# Substitutions in a nanobody against a DUF1311 protein

The starting design was a nanobody that sat across the helices of a DUF1311 domain-containing protein from Alphaproteobacteria, touching them with all three CDR loops.

Target sequence: MTRYLTLALACTLLGSVSVQGADCGEPPMAQPNVPEGSVANADQIRDARDAVLAYSQSVDKYLTCMDQRASKLMPYLTKDQQARWDEDLTAVHERRRDLQIKMNEAIRSYRRSRQS

Starting nanobody: EVQLVESGGGVVQPGGSLRLSCAASGFPVVNHVMYWYRQAAGIERELIASIKTIFGIDYVDSVKGRFTISRDNSENTMYLQMNSLRAEDTGLYYCASDNLELGVDVRDLLYWGQGTLVTVSS

The two are predicted to dock like this:
Amino acid sequence: MTRYLTLALACTLLGSVSVQGADCGEPPMAQPNVPEGSVANADQIRDARDAVLAYSQSVDKYLTCMDQRASKLMPYLTKDQQARWDEDLTAVHERRRDLQIKMNEAIRSYRRSRQS
Amino acid sequence: EVQLVESGGGVVQPGGSLRLSCAASGFPVVNHVMYWYRQAAGIERELIASIKTIFGIDYVDSVKGRFTISRDNSENTMYLQMNSLRAEDTGLYYCASDNLELGVDVRDLLYWGQGTLVTVSS
Repeated sequence: MTRYLTLALACTLLGSVSVQGADCGEPPMAQPNVPEGSVANADQIRDARDAVLAYSQSVDKYLTCMDQRASKLMPYLTKDQQARWDEDLTAVHERRRDLQIKMNEAIRSYRRSRQS
Repeated sequence: EVQLVESGGGVVQPGGSLRLSCAASGFPVVNHVMYWYRQAAGIERELIASIKTIFGIDYVDSVKGRFTISRDNSENTMYLQMNSLRAEDTGLYYCASDNLELGVDVRDLLYWGQGTLVTVSS
């Protein structure tokens, strides 16, 4: 009873305080489209590159914020919660990195199609 | 501009300790997978430790319990604390990052530092 009530009160207080500065927002979800480089024109490549850069910057902001939160919360996390946190952040990073690889492949294919 | 600069290598006796540093610029280390590799003479470069997030740390079996990877976000630096060093730990130690700048060759999946030499001898 007492331990449950303490947890409920702490969640309420954290919710109120965290609205002002602890919230990292949502992970970036909407990924830009990357065209097929061998058939893309220069405008399509430039527009995709700029969109991928903006997406990557939003991921950097999110991951930096989440790392700071993880450091503060670590004494209160179980091993299972730590593993779940690691999985979630790893997924965000890997989605961003896969997009960067796809963009670099498009740039390489575009450059090759221009060398003919 | 992305840059990785290793330091902290040197000569140490068996059983001794060293701390290697990998100072990064051009990207935040906390947001990327960072690696330590080592290369002994006549052997291919070997992955020995990696850090993805503060919870995602892996080691090769030969260094578990002796080496500790960490990072300091305020200094944008990764560390490798090496304890209980053995002669077989002698080699050139590299840090690496999975950070990919846009426009680089996709066949170069890691960015590498220059290496720092560790010699364990009596």

All structures and binding outcomes here were predicted by computer, not measured. Numbering is sequential along each chain and follows no antibody scheme.

In CDR1, N31 hydrogen-bonded to target D60 and T64. In CDR2, F55 lay against target A70, M74, Q82, W85 and D86. In CDR3, D98 formed a salt bridge with target R97, L102 nestled among target V52, L53, Q100 and M103, and the G103 backbone bonded to target N104 and R111. This design was the initial running best.

## 1. D98N

D98N left predicted affinity about the same. The aspartate had hydrogen-bonded to target H93 and paired with R97, whereas asparagine kept no stable contact. New backbone hydrogen bonds from binder N99 and L100 to target Q100 may have compensated. The substitution was not kept.

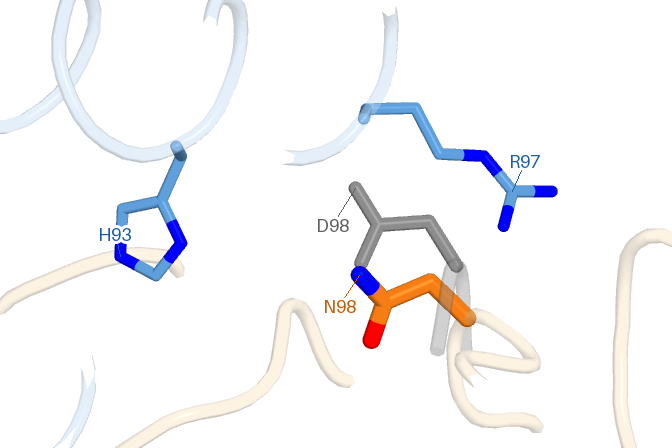
D98N beside target H93 and R97, with the old side chain in gray, the new one in orange and target residues in blue. These views use one predicted model apiece and draw its polar contacts as dashes; some don't hold up in repeat predictions, and the text doesn't count them.

## 2. F55M+G103N

Predicted affinity fell with F55M+G103N. Methionine still reached target M74, Q82 and D86 but missed A70 and W85. Binder N103 retained the backbone bond to target N104 and lost the one to R111. Either substitution could have been responsible.

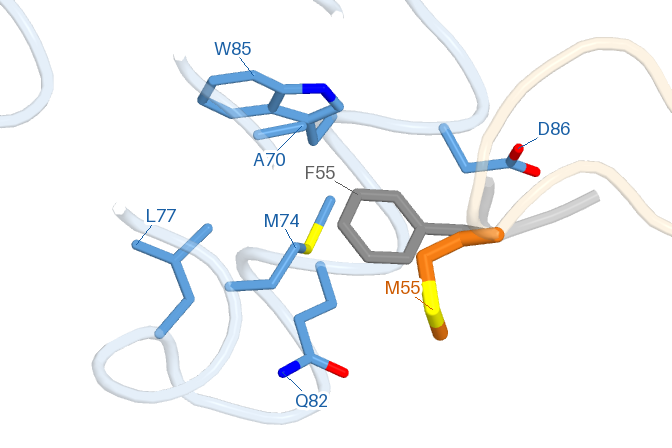
F55M among target A70, M74, L77, Q82, W85 and D86.

## 3. L102I

With L102I, predicted affinity held steady. Isoleucine stayed against target Q100 and M103 while trading V52 and L53 for R49. The site apparently accepted either aliphatic shape, and the running best kept its leucine.

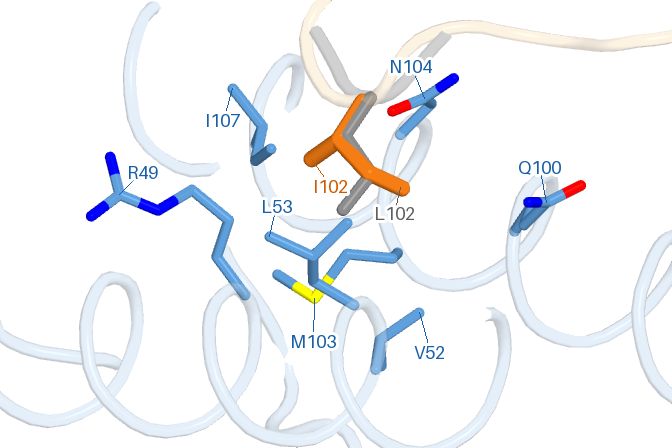
L102I near target R49, V52, L53, Q100 and M103.

## 4. G103Y

G103Y made predicted affinity fall sharply. Glycine had offered backbone hydrogen bonds to target N104 and R111, but the tyrosine variant could not be placed reliably. A loop passing so close to a helix probably had little room for an aromatic ring.

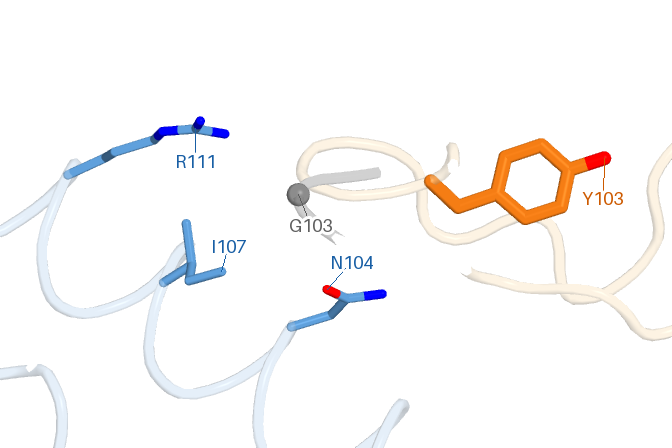
G103Y laid onto the earlier design's pose, with target N104, I107 and R111.

## 5. F55L+G103R

F55L+G103R also brought a steep fall in predicted affinity. No dependable binding arrangement emerged, so there were no new contacts to compare. Crowding at binder position 103 would fit the tyrosine result, although losing the F55 ring may have contributed.

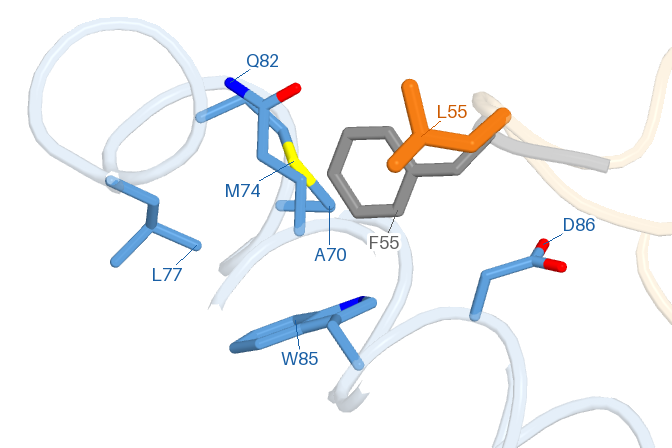
F55L with target A70, M74, L77, Q82, W85 and D86.

## 6. D98F+L102Q

For D98F+L102Q, predicted affinity fell far below the running best, and the binding geometry was uncertain. The pair removed the charge facing target R97 and put a polar amide where leucine had met a largely hydrophobic patch. Since D98N was tolerated, charge loss alone seemed an unlikely explanation.

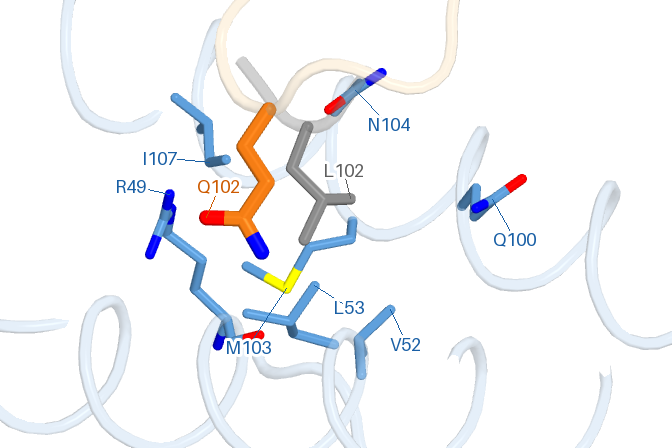
L102Q laid onto the earlier design's pose, near target V52, L53, Q100 and M103.

## 7. H32D

Predicted affinity fell heavily with H32D. Histidine had rested against target H93, while the aspartate variant found no convincing placement. Repulsion from nearby target D60 was one possibility, but no contacts were available to confirm it.

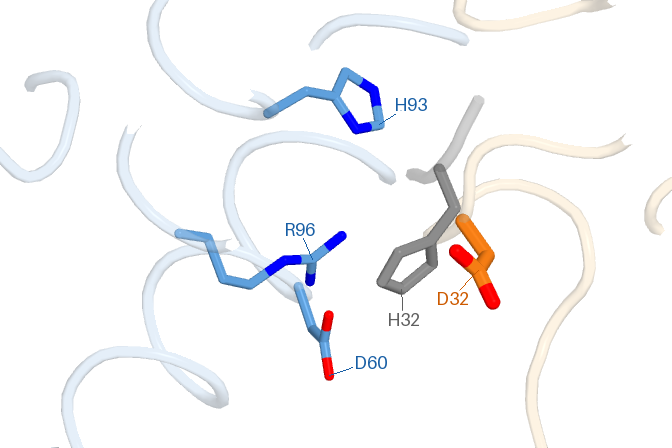
H32D with target D60, H93 and R96.

## 8. V104Q

V104Q raised predicted affinity and became the running best. Both valine and glutamine only grazed target N104, so local contacts did not explain the rise. Elsewhere, binder P28, N99 and V106 gained contacts with target D60, Q100 and R108, respectively, while the salt bridge from binder R71 to target D67 was among the losses.

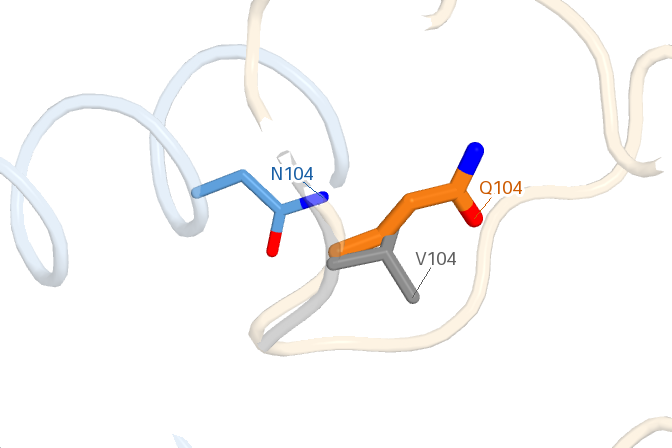
V104Q beside target N104.

## 9. Q104P

Predicted affinity rose again with Q104P. Where glutamine had hardly met the target, proline packed against its I107 and R111. The ring offered a compact nonpolar surface and may also have stiffened CDR3. Proline replaced glutamine in the running best.

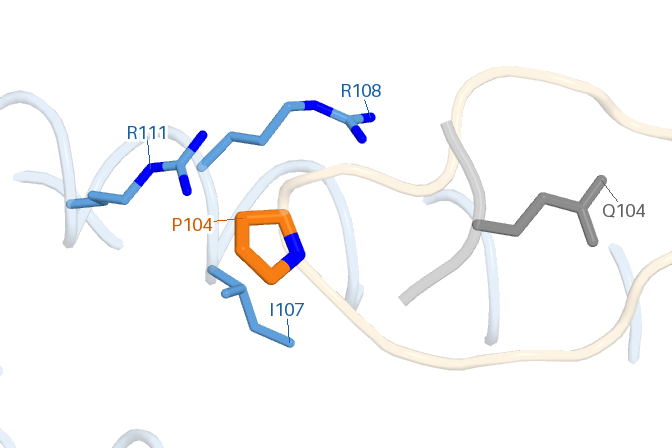
Q104P with target I107, R108 and R111, the old binder laid onto the new pose.

## 10. F55Q

F55Q lowered predicted affinity. In the running best, phenylalanine had spanned target A70, M74, L77, Q82 and W85, but glutamine reached only M74. Binder I54 also lost its contact with target M74. A flexible polar side chain seemed a poor match for this mostly hydrophobic surface.

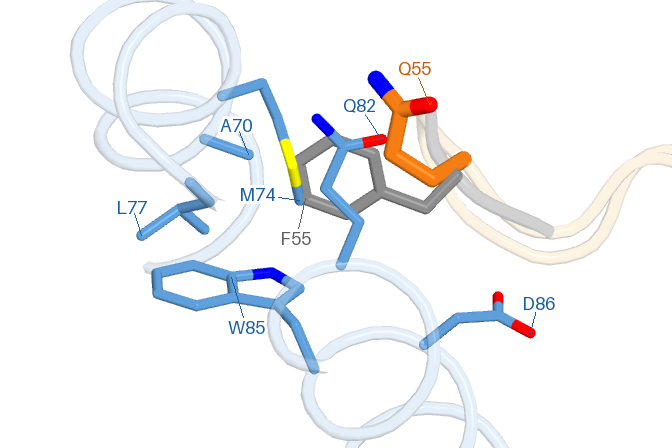
F55Q among target A70, M74, L77, Q82, W85 and D86.

## 11. V106R

With V106R, predicted affinity fell. The position kept its backbone hydrogen bond to target R108, but neighbouring binder D105 lost its salt bridge to target R111. Another positive charge may have been unwelcome beside this arginine-rich stretch of helix.

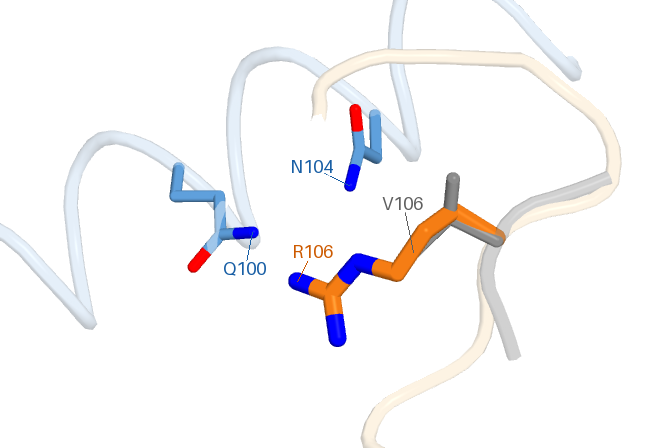
V106R with target Q100 and N104.

## 12. V33L

V33L made no appreciable difference to predicted affinity. Leucine leaned on target H93 just as valine had, and its extra carbon found no new partner. Valine stayed in the running best.

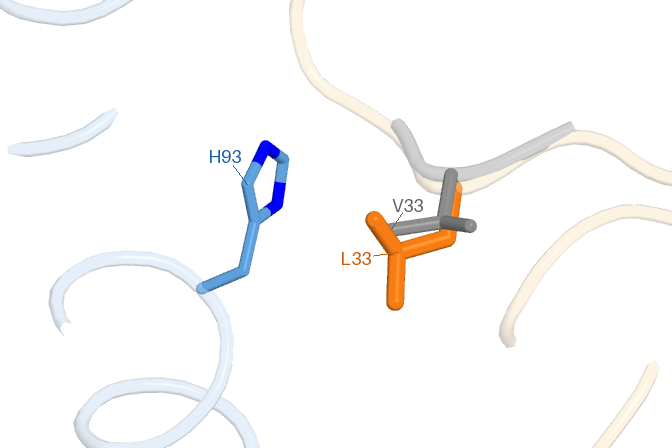
V33L beside target H93.

## 13. I54P

Predicted affinity was essentially unchanged by I54P. Isoleucine had touched target M74, whereas proline met D67 and A70, and binder K52 gained packing against target H93. This looked like an even exchange, and it was not carried forward.

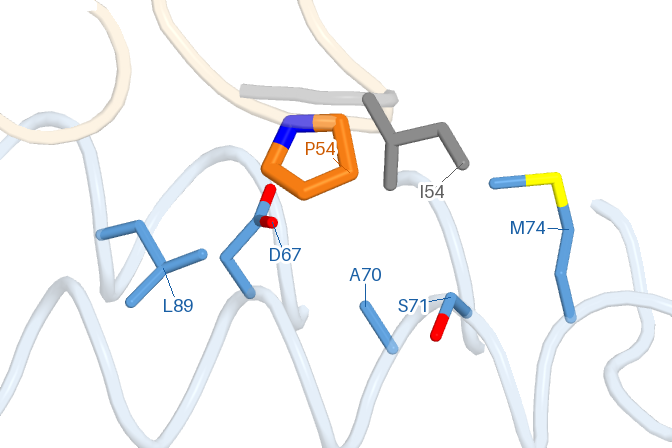
I54P with target D67, A70, S71, M74 and L89.

## 14. N31T+T53N

N31T+T53N produced a large rise in predicted affinity, and both substitutions entered the running best. In CDR1, T31 kept the contact with target D60 and the backbone bond to R96, but gave up the hydrogen bond to T64. In CDR2, N53 stayed against target L89 and added a hydrogen bond to target D86, which also gained a salt bridge from binder K52.

The polar network around target D86 was a plausible source of the gain, but neither substitution was tried alone, so the credit belonged to the pair.

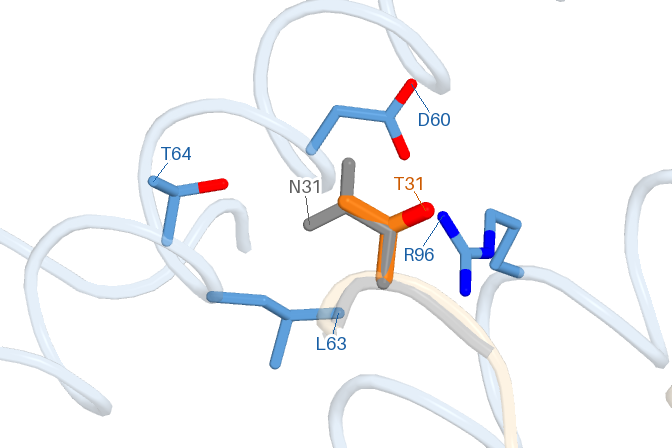
N31T with target D60, L63, T64 and R96.

## 15. H32R+D98E

After H32R+D98E, predicted affinity stayed level. Histidine had only brushed the target, whereas arginine paired with target D60 but sat near the like charge of R96. Glutamate kept the salt bridge to target R97 and added one to R96. Lost bonds from framework R71 and N73 to target D67 may have offset these gains. Neither substitution was kept.

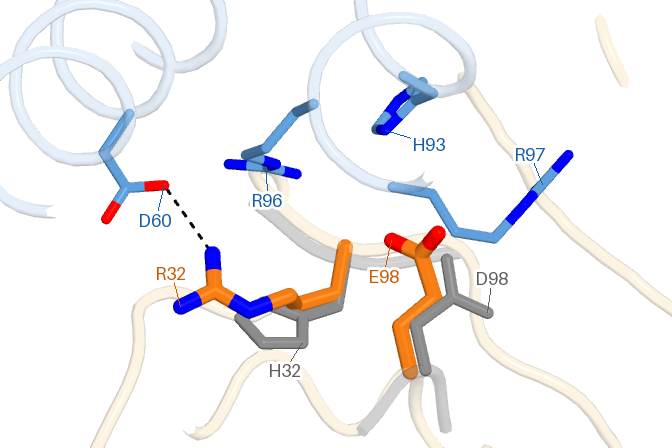
H32R+D98E with target D60, H93, R96 and R97.

## 16. F55D

Predicted affinity fell steeply with F55D. Aspartate held none of the ring's contacts, and binder K52 and N53 both lost their bonds to target D86. A carboxylate was probably doubly unsuitable here, facing a hydrophobic patch with an acidic residue at its edge.

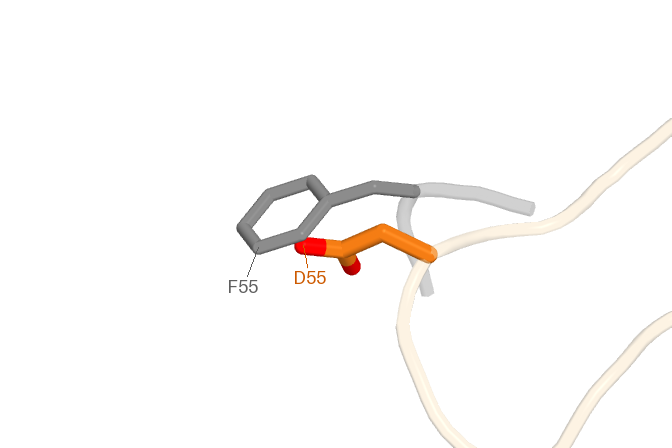
F55D, the old binder laid onto the new pose, with no target residue close enough to draw.

## 17. F55S+D105S

F55S+D105S led to a large fall in predicted affinity. Of the ring's target partners, S55 retained only M74, while S105 lost the salt bridge to target R111. The bond from binder N53 to target D86 also disappeared. With both CDR2 and CDR3 affected, the cost could not be assigned to one substitution.

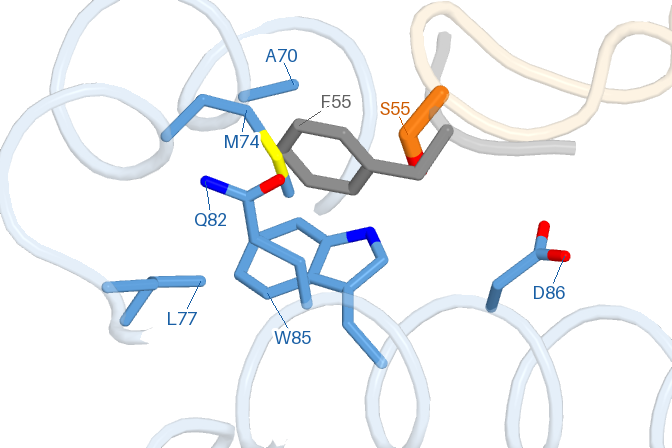
F55S among target A70, M74, L77, Q82, W85 and D86.

## 18. L102Q

On its own, L102Q lowered predicted affinity. Leucine had packed against target V52, L53, Q100 and M103, while glutamine made no lasting contact, and binder D98 lost its salt bridge to target R97. Together with the tolerance for isoleucine, this suggested that nonpolar character mattered more than exact shape.

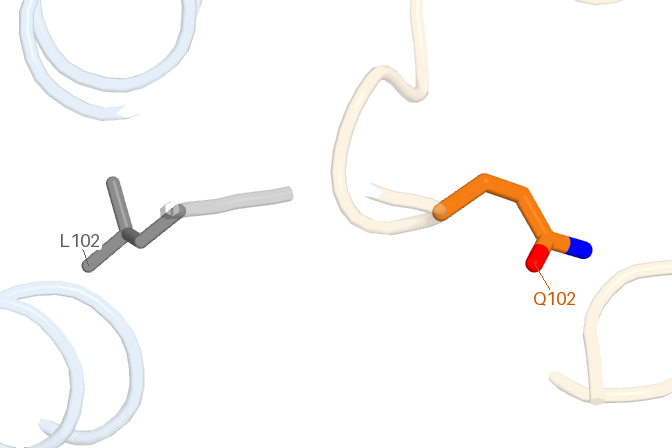
L102Q, the old binder laid onto the new pose, with no target residue near enough to show.

## What the predictions favored

The overall best was design 14, which carried N31T+T53N+V104P relative to the start and had far higher predicted affinity, with a confidently modelled interface.

Its sequence: EVQLVESGGGVVQPGGSLRLSCAASGFPVVTHVMYWYRQAAGIERELIASIKNIFGIDYVDSVKGRFTISRDNSENTMYLQMNSLRAEDTGLYYCASDNLELGPDVRDLLYWGQGTLVTVSS

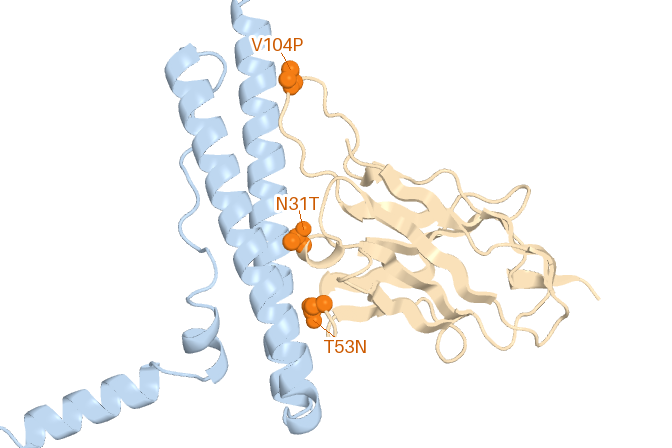
The final complex, with the target in pale blue, the binder in pale orange and the side chains changed from the start as orange spheres.

The predictions favored two hydrophobic anchors on the binder: phenylalanine at 55 for the patch around target M74 and W85, and leucine or isoleucine at 102 beside target M103. Further along CDR3, they favored glycine at 103, with its backbone bonded to target N104, and then proline, which outranked glutamine and valine at binder position 104.

Around these anchors, binder T31 and N53 were favored as a pair. In the best model, binder K52 and N53 engaged target D86, and binder D105 paired with target R111. Binder positions 33, 54 and 98 allowed some variation without benefit, and new salt bridges did not guarantee higher predicted affinity.

On this evidence, a binder should avoid polar or acidic residues at 55, glutamine at 102, bulky side chains at 103, aspartate at 32 and arginine at 106.